Client: The target is a CoA pyrophosphatase from a Nitrososphaeraceae archaeon: MLNRSKILSRLTPSLNAITENISDPVPFRLAAVLVIIHYNDETPYIFLTKRSSKITAHANEVSLPGGSFDKVDRSLADTAIRETKEEIGLHFQRSDLIGHLDVVRTLTSNFIIYPFVTLQDRTLVPHILNDEVQDIMDAPLIETLQTIDKDYSHSSFEDAYKFTYRREVIWGATARILKQLYDLLCINHE

The starting minibinder is: MEELVRFLKEHPEAYEVFLEGIQSPLFKLLGKAQMAIEAIMASGAGLSEEEKAEYKALSKLNQFRAELYFEVEQAHQAAMRMLAAERRQ

Where do they meet?

Consultant: Binder helices 2 and 3 face the target's loop around Pro27 and Phe28 and a neighboring surface including Val103, Arg105, Ile112 and Tyr114. Every structure and effect on binding here comes from computer prediction, not measurement.

Client: What do Met35Leu and Gln77Gly do? Met35 grazes target Val26, while Gln77 rests against target Asn16 and hydrogen-bonds to the Val103 backbone.

Consultant: They are predicted to improve binding, and both stay. Leu35 still grazes Val26, and Gly77 only brushes Asn16. Losing a hydrogen bond does not explain the gain.

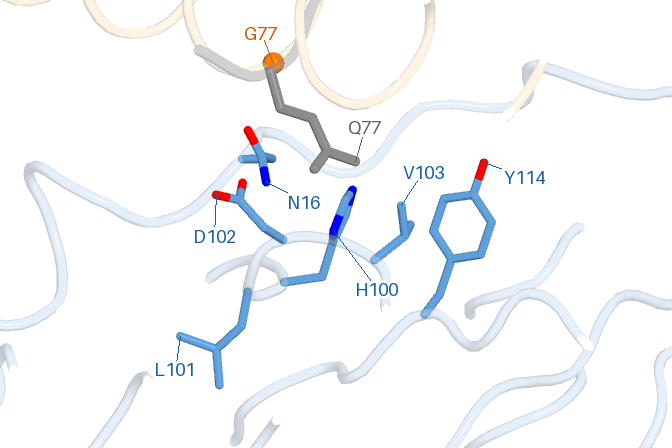
Gln77Gly near target Asn16 and Val103, with the old side chain gray, the new one orange and target residues blue. Dashes in these pictures mark polar contacts in a single prediction; the text follows the consensus of the predictions, so the two can differ.

Client: And Phe27Tyr with Lys28Val, in helix 2? Phe27 skims target Pro27, and Lys28 lies against target Asp24.

Consultant: The predicted effect is strongly negative, with no reliable placement of the binder. Valine removes a positive charge beside an aspartate and suits helices poorly, either of which may matter.

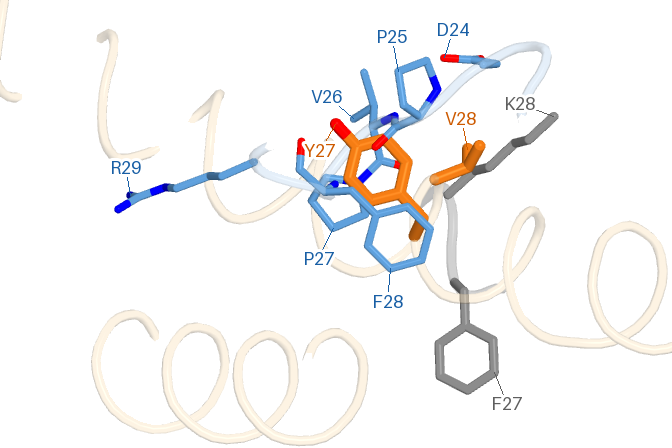
Phe27Tyr and Lys28Val overlaid on the earlier pose, beside target Asp24 and Pro27.

Client: Suppose Phe27Tyr comes with Gln74Leu and Met82Glu? Gln74 lightly touches target Asp102 and Val103; Met82 has no lasting contact.

Consultant: This variant is computed to be favorable and becomes the best design so far. Leu74 packs against both target residues, plausibly because its nonpolar side chain suits valine. Tyr27 still skims Pro27, and Glu82 has no steady partner. Tyrosine's presence here points to Lys28Val as the earlier problem.

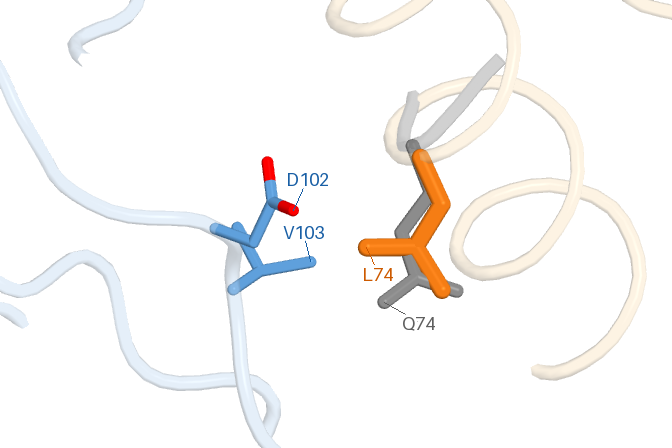
Gln74Leu beside target Asp102 and Val103.

Client: What about Leu74Arg, at that same patch, with Arg88Glu, where the arginine grazes target Pro13?

Consultant: They are predicted to destabilize the complex greatly, leaving its arrangement uncertain. Despite nearby Asp102, a charged group may be a poor replacement for leucine against Val103.

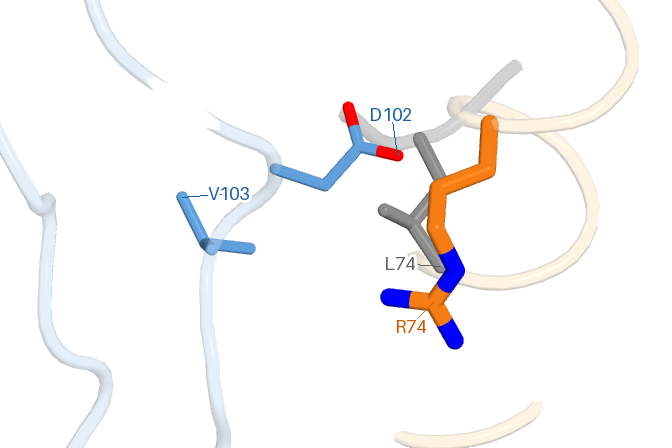
Leu74Arg beside target Asp102 and Val103.

Client: Glu38 forms a salt bridge with target Arg29, and Arg65 lies against target Pro27 and Phe28. How do Glu38Arg and Arg65Leu fare?

Consultant: The pair is computed to be very unfavorable, and no dependable pose emerges. Arg38 would face another positive charge, a likely cost, though Leu65 may contribute.

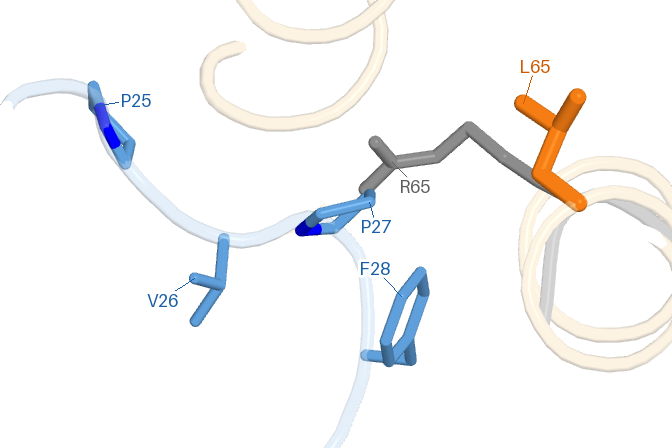
Arg65Leu beside target Pro27 and Phe28.

Client: And Asn62Trp, Glu67Gln and Leu74His? Asn62 contacts target Pro27, Glu67 pairs with target Arg105, and Leu74 covers target Asp102 and Val103.

Consultant: Together they are predicted to impair binding severely, with no trustworthy pose. Tryptophan could crowd the loop, glutamine gives up a salt bridge, and histidine makes a nonpolar contact more polar.

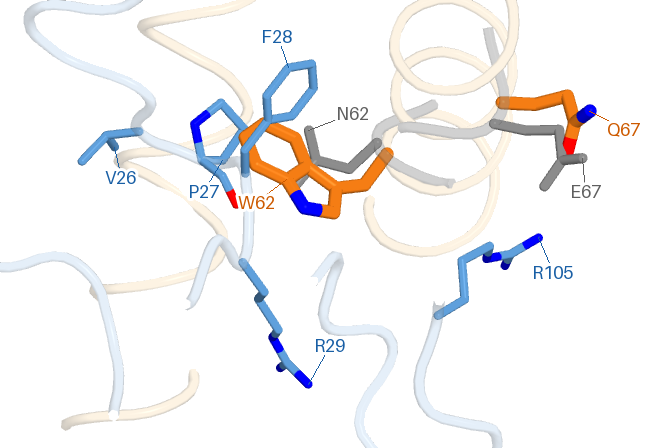
Asn62Trp and Glu67Gln overlaid on the earlier pose, near target Pro27 and Arg105.

Client: What of Gln63Asp with Arg65Asn? Gln63 currently has no steady partner, and Arg65 still lies against target Pro27 and Phe28.

Consultant: The predicted effect is positive, so both carry forward. Asp63 just reaches target Arg105 and Asn110, Asn65 keeps the Pro27 contact, and binder Tyr27 now packs against Pro27 too. Less positive charge may suit a surface bearing Arg29 and Arg105.

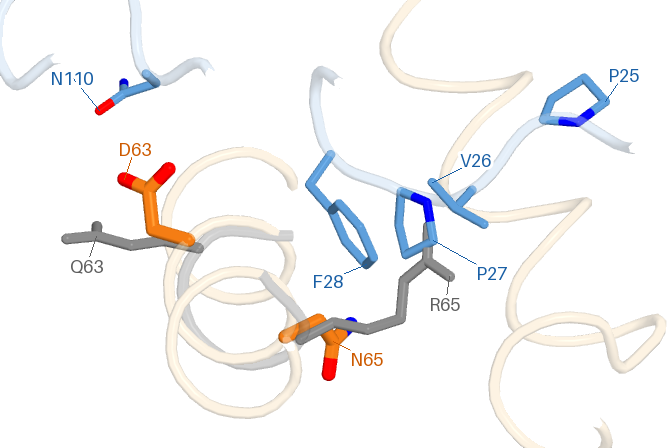
Gln63Asp and Arg65Asn near target Pro27, Phe28 and Asn110.

Client: How about Tyr27Leu, Tyr69Arg and Glu73Gln? Besides Tyr27's contact with target Pro27, Tyr69 nestles among target Phe28, Leu30, Ile112 and Tyr114. Both Tyr69 and Glu73 hydrogen-bond to Tyr114.

Consultant: This variant is predicted to destabilize the complex sharply, and its position is unresolved. Putting arginine into a hydrophobic cluster is the likeliest cause, but the substitutions cannot be separated.

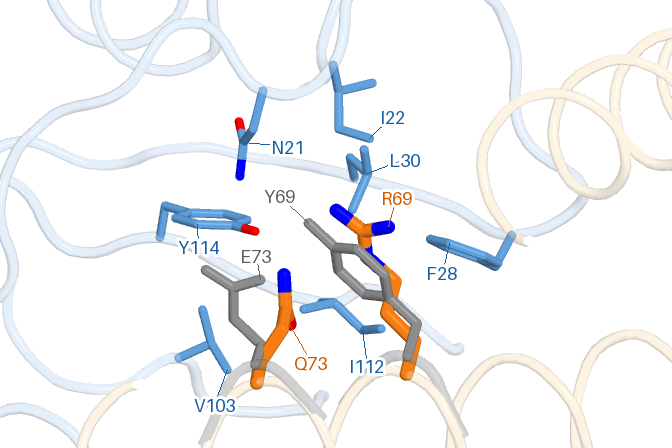
Tyr69Arg and Glu73Gln overlaid on the earlier pose, near target Phe28, Ile112 and Tyr114.

Client: And Gln34His with Arg81Gln? Gln34 has no steady contact. Arg81 touches target Ser14, hydrogen-bonds to Asn16 and forms a salt bridge with Asp102.

Consultant: That is computed to be highly unfavorable, without a credible pose. Shorter, neutral glutamine cannot make the salt bridge, which may anchor this end of helix 3.

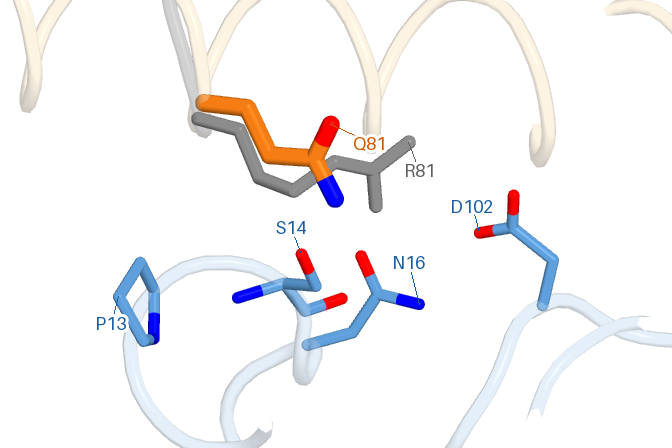
Arg81Gln overlaid on the earlier pose, near target Ser14, Asn16 and Asp102.

Client: What happens with Gly31Pro and Glu73Ala? Gly31 brushes target Val26 and Pro27, and Glu73 packs and hydrogen-bonds with target Tyr114.

Consultant: The predicted effect is heavily negative. Pro31 gains contact with target Pro27 and Phe28, but Ala73 only grazes Val103 and Tyr114. The lost hydrogen bond, or proline straining helix 2, probably outweighs that packing.

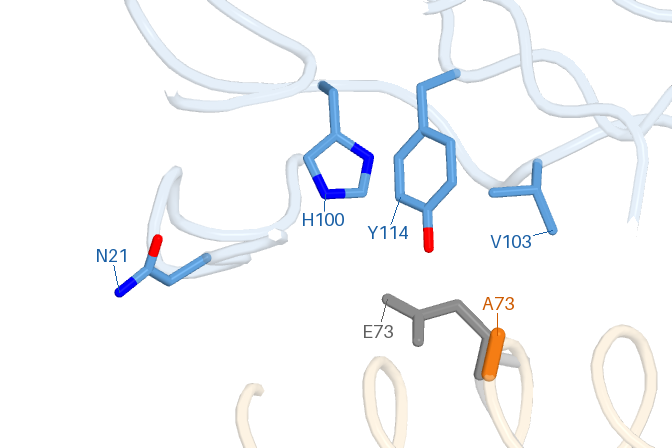
Glu73Ala beside target Val103 and Tyr114.

Client: Asn62 and Asn65 both rest on target Pro27. What do Asn62Asp and Asn65Ser do?

Consultant: They are predicted to stabilize the complex, giving a new best design so far. The binder shifts, and both residues contact target Phe28. Asp62 also forms a salt bridge with target Arg29 and a hydrogen bond to Asn110. Binder Gln23 and Ser24 gain hydrogen bonds to the target loop's backbone, while Lys28 lets go of target Asp24. Charge pairing and serine's small size plausibly allow this fit.

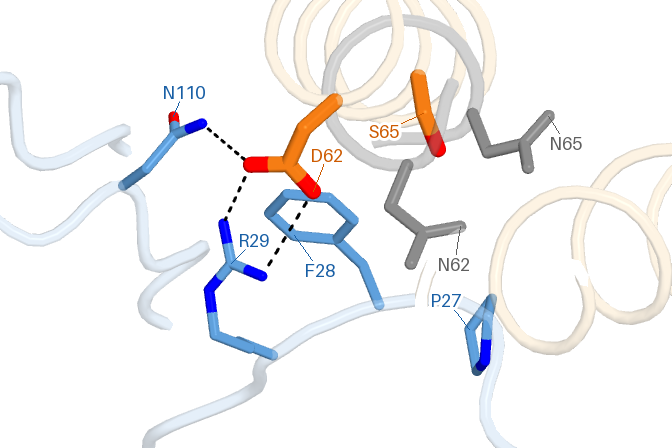
Asn62Asp and Asn65Ser near target Pro27, Phe28, Arg29 and Asn110.

Client: And Asp62His with Glu67Arg, replacing the partners of target Arg29 and Arg105?

Consultant: These are predicted to impair binding badly, and the model finds no convincing placement. Both salt bridges would go, and Arg67 would probably repel Arg105.

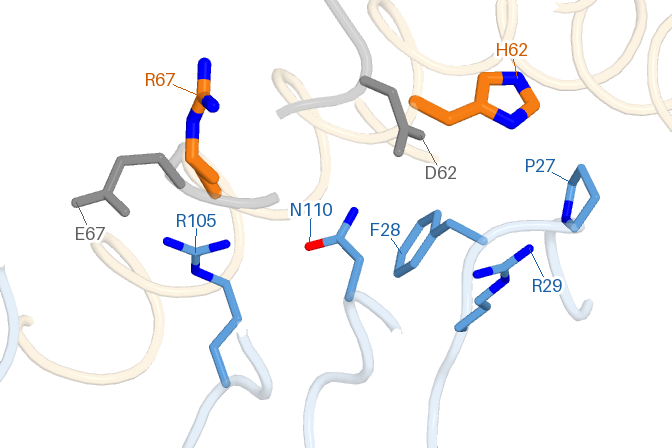
Asp62His and Glu67Arg near target Arg29 and Arg105.

Client: What about Gln23Glu and Glu67Asp? Gln23 lies on target Pro27 and hydrogen-bonds to its backbone; Glu67 pairs with target Arg105.

Consultant: The variant is computed to be markedly unfavorable. Asp67 retains the salt bridge, but Glu23 bonds to target Ser23 instead, and binder Ser24 loses its backbone bonds. Glutamate lacks glutamine's hydrogen-bond donor, which may loosen the hold on the loop.

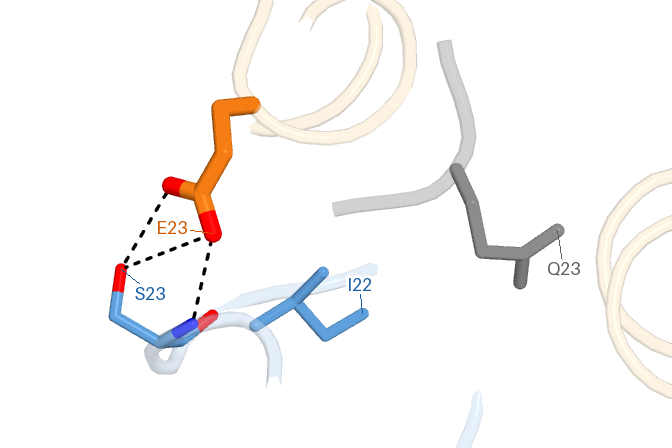
Gln23Glu near target Ile22 and Ser23, with the old binder overlaid on the new pose.

Client: And Gly31His with Ser65Asn? Gly31 now has no steady contact, and Ser65 sits against target Phe28.

Consultant: The predicted effect is large and negative. His31 bonds to the target's Pro27 backbone, but the binder moves, Asn65 only skims Phe28, and binder Gln23 and Ser24 lose loop bonds. Asparagine served at 65 earlier, so histidine's bulk is the stronger suspect.

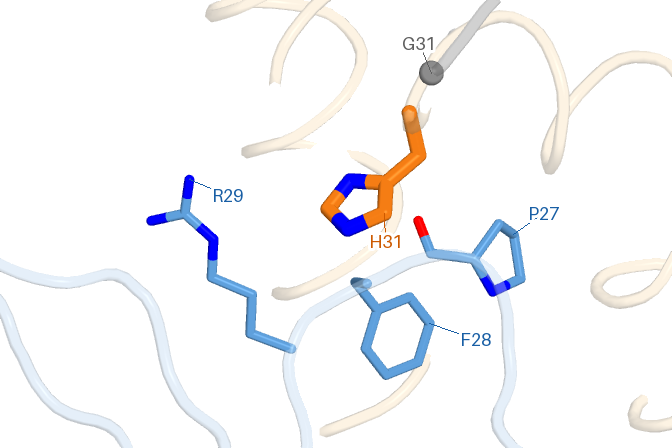
Gly31His beside target Pro27, Phe28 and Arg29.

Client: How do Asp62Glu and Asp63Glu compare? Asp62 contacts target Phe28, Arg29 and Asn110, while Asp63 now forms a salt bridge with Arg105 and a hydrogen bond to Asn110.

Consultant: They are predicted to destabilize the complex substantially. Glu62 keeps only Phe28, Glu63 hardly reaches its partners, and binder Gln23 and Ser24 lose loop bonds. The charges are unchanged, so side-chain length appears to matter.

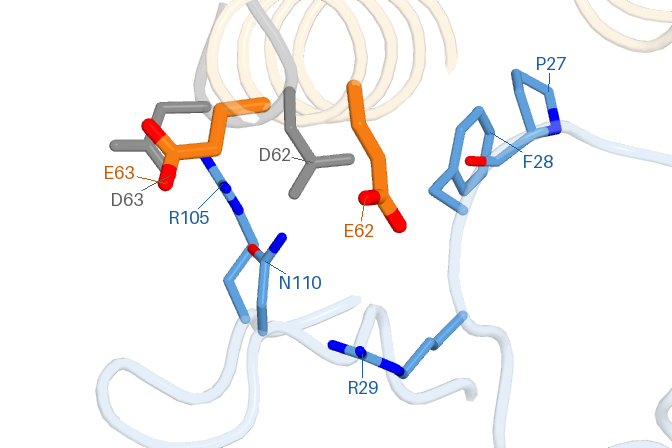
Asp62Glu and Asp63Glu near target Arg29, Arg105 and Asn110.

Client: What of Gln23Arg with Lys28Val? Gln23 holds target Pro27, and Lys28 now only brushes target Pro25.

Consultant: This pair is computed to be very unfavorable. In a shifted pose, Arg23 contacts target Pro25 and the Asn21 backbone, Val28 has no steady partner, and binder Ser24 releases the loop. Arginine may be too long to replace glutamine.

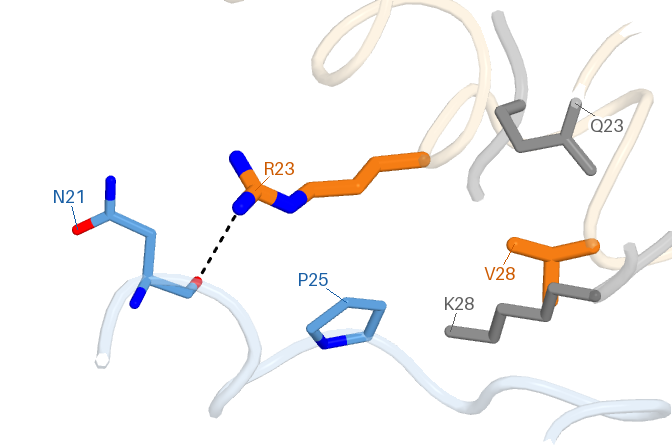
Gln23Arg and Lys28Val near target Asn21 and Pro25, with the old binder overlaid on the new pose.

Client: And Gln23Arg with Gly31His and Leu61Ile? Of the old residues, only Gln23 steadily touches the target, at Pro27.

Consultant: The combination is predicted to impair binding greatly. Arg23 merely grazes target Ser23, Asp24 and Val26, His31 bonds to the Pro27 backbone, and Ile61 stays clear. Binder Ser24 again loses its bonds, suggesting that new contacts cannot replace that grip.

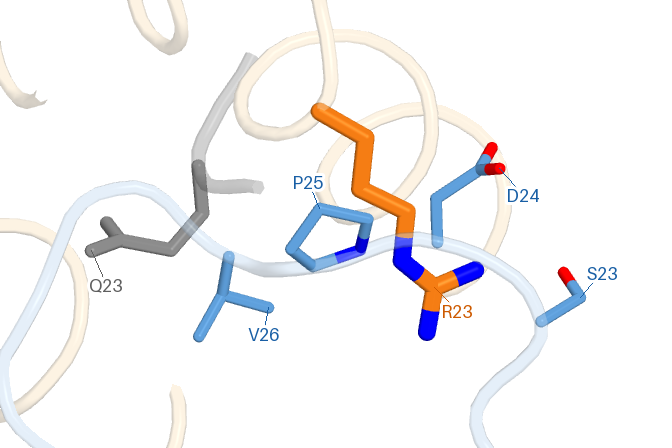
Gln23Arg near target Ser23, Asp24 and Val26, with the old binder overlaid on the new pose.

Client: Which design is best overall?

Consultant: The one carrying Phe27Tyr, Met35Leu, Asn62Asp, Gln63Asp, Arg65Ser, Gln74Leu, Gln77Gly and Met82Glu. It is predicted to bind far better than the start, with a confidently modelled interface: MEELVRFLKEHPEAYEVFLEGIQSPLYKLLGKAQLAIEAIMASGAGLSEEEKAEYKALSKLDDFSAELYFEVELAHGAAMRELAAERRQ

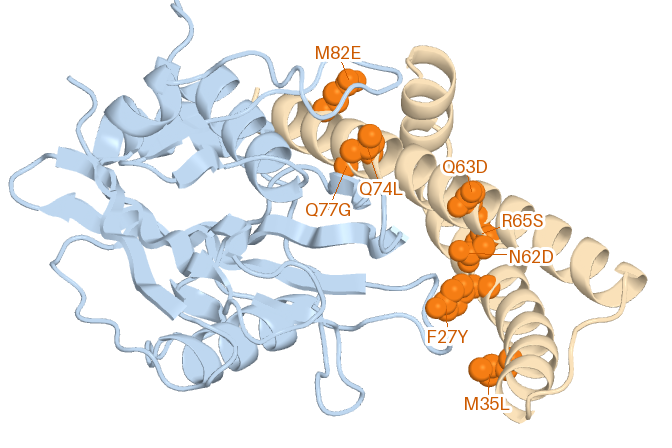
The final complex, with the target pale blue, the binder pale orange and side chains differing from the start as orange spheres.

Client: What does this target want from a binder?

Consultant: The predictions favor a hydrophobic center, with binder Tyr69, Phe70 and Leu74 covering target Leu30, Val103 and Ile112, and Tyr69 and Glu73 bonding to target Tyr114. Around it they favor matched charges: short binder aspartates at 62 and 63 and glutamate at 67 for target Arg29 and Arg105, and binder Arg81 for target Asp102. At the target's Pro25 to Phe28 loop, they favor backbone hydrogen bonds from binder Gln23 and Ser24, an aromatic Tyr27, and small residues at 31, 65 and 66.

They disfavor positive charges facing the target's arginines, arginine in the hydrophobic center, longer acids at binder positions 62 and 63, and bulk or proline at 31. Because the substitutions come in groups, each single-position preference remains an inference.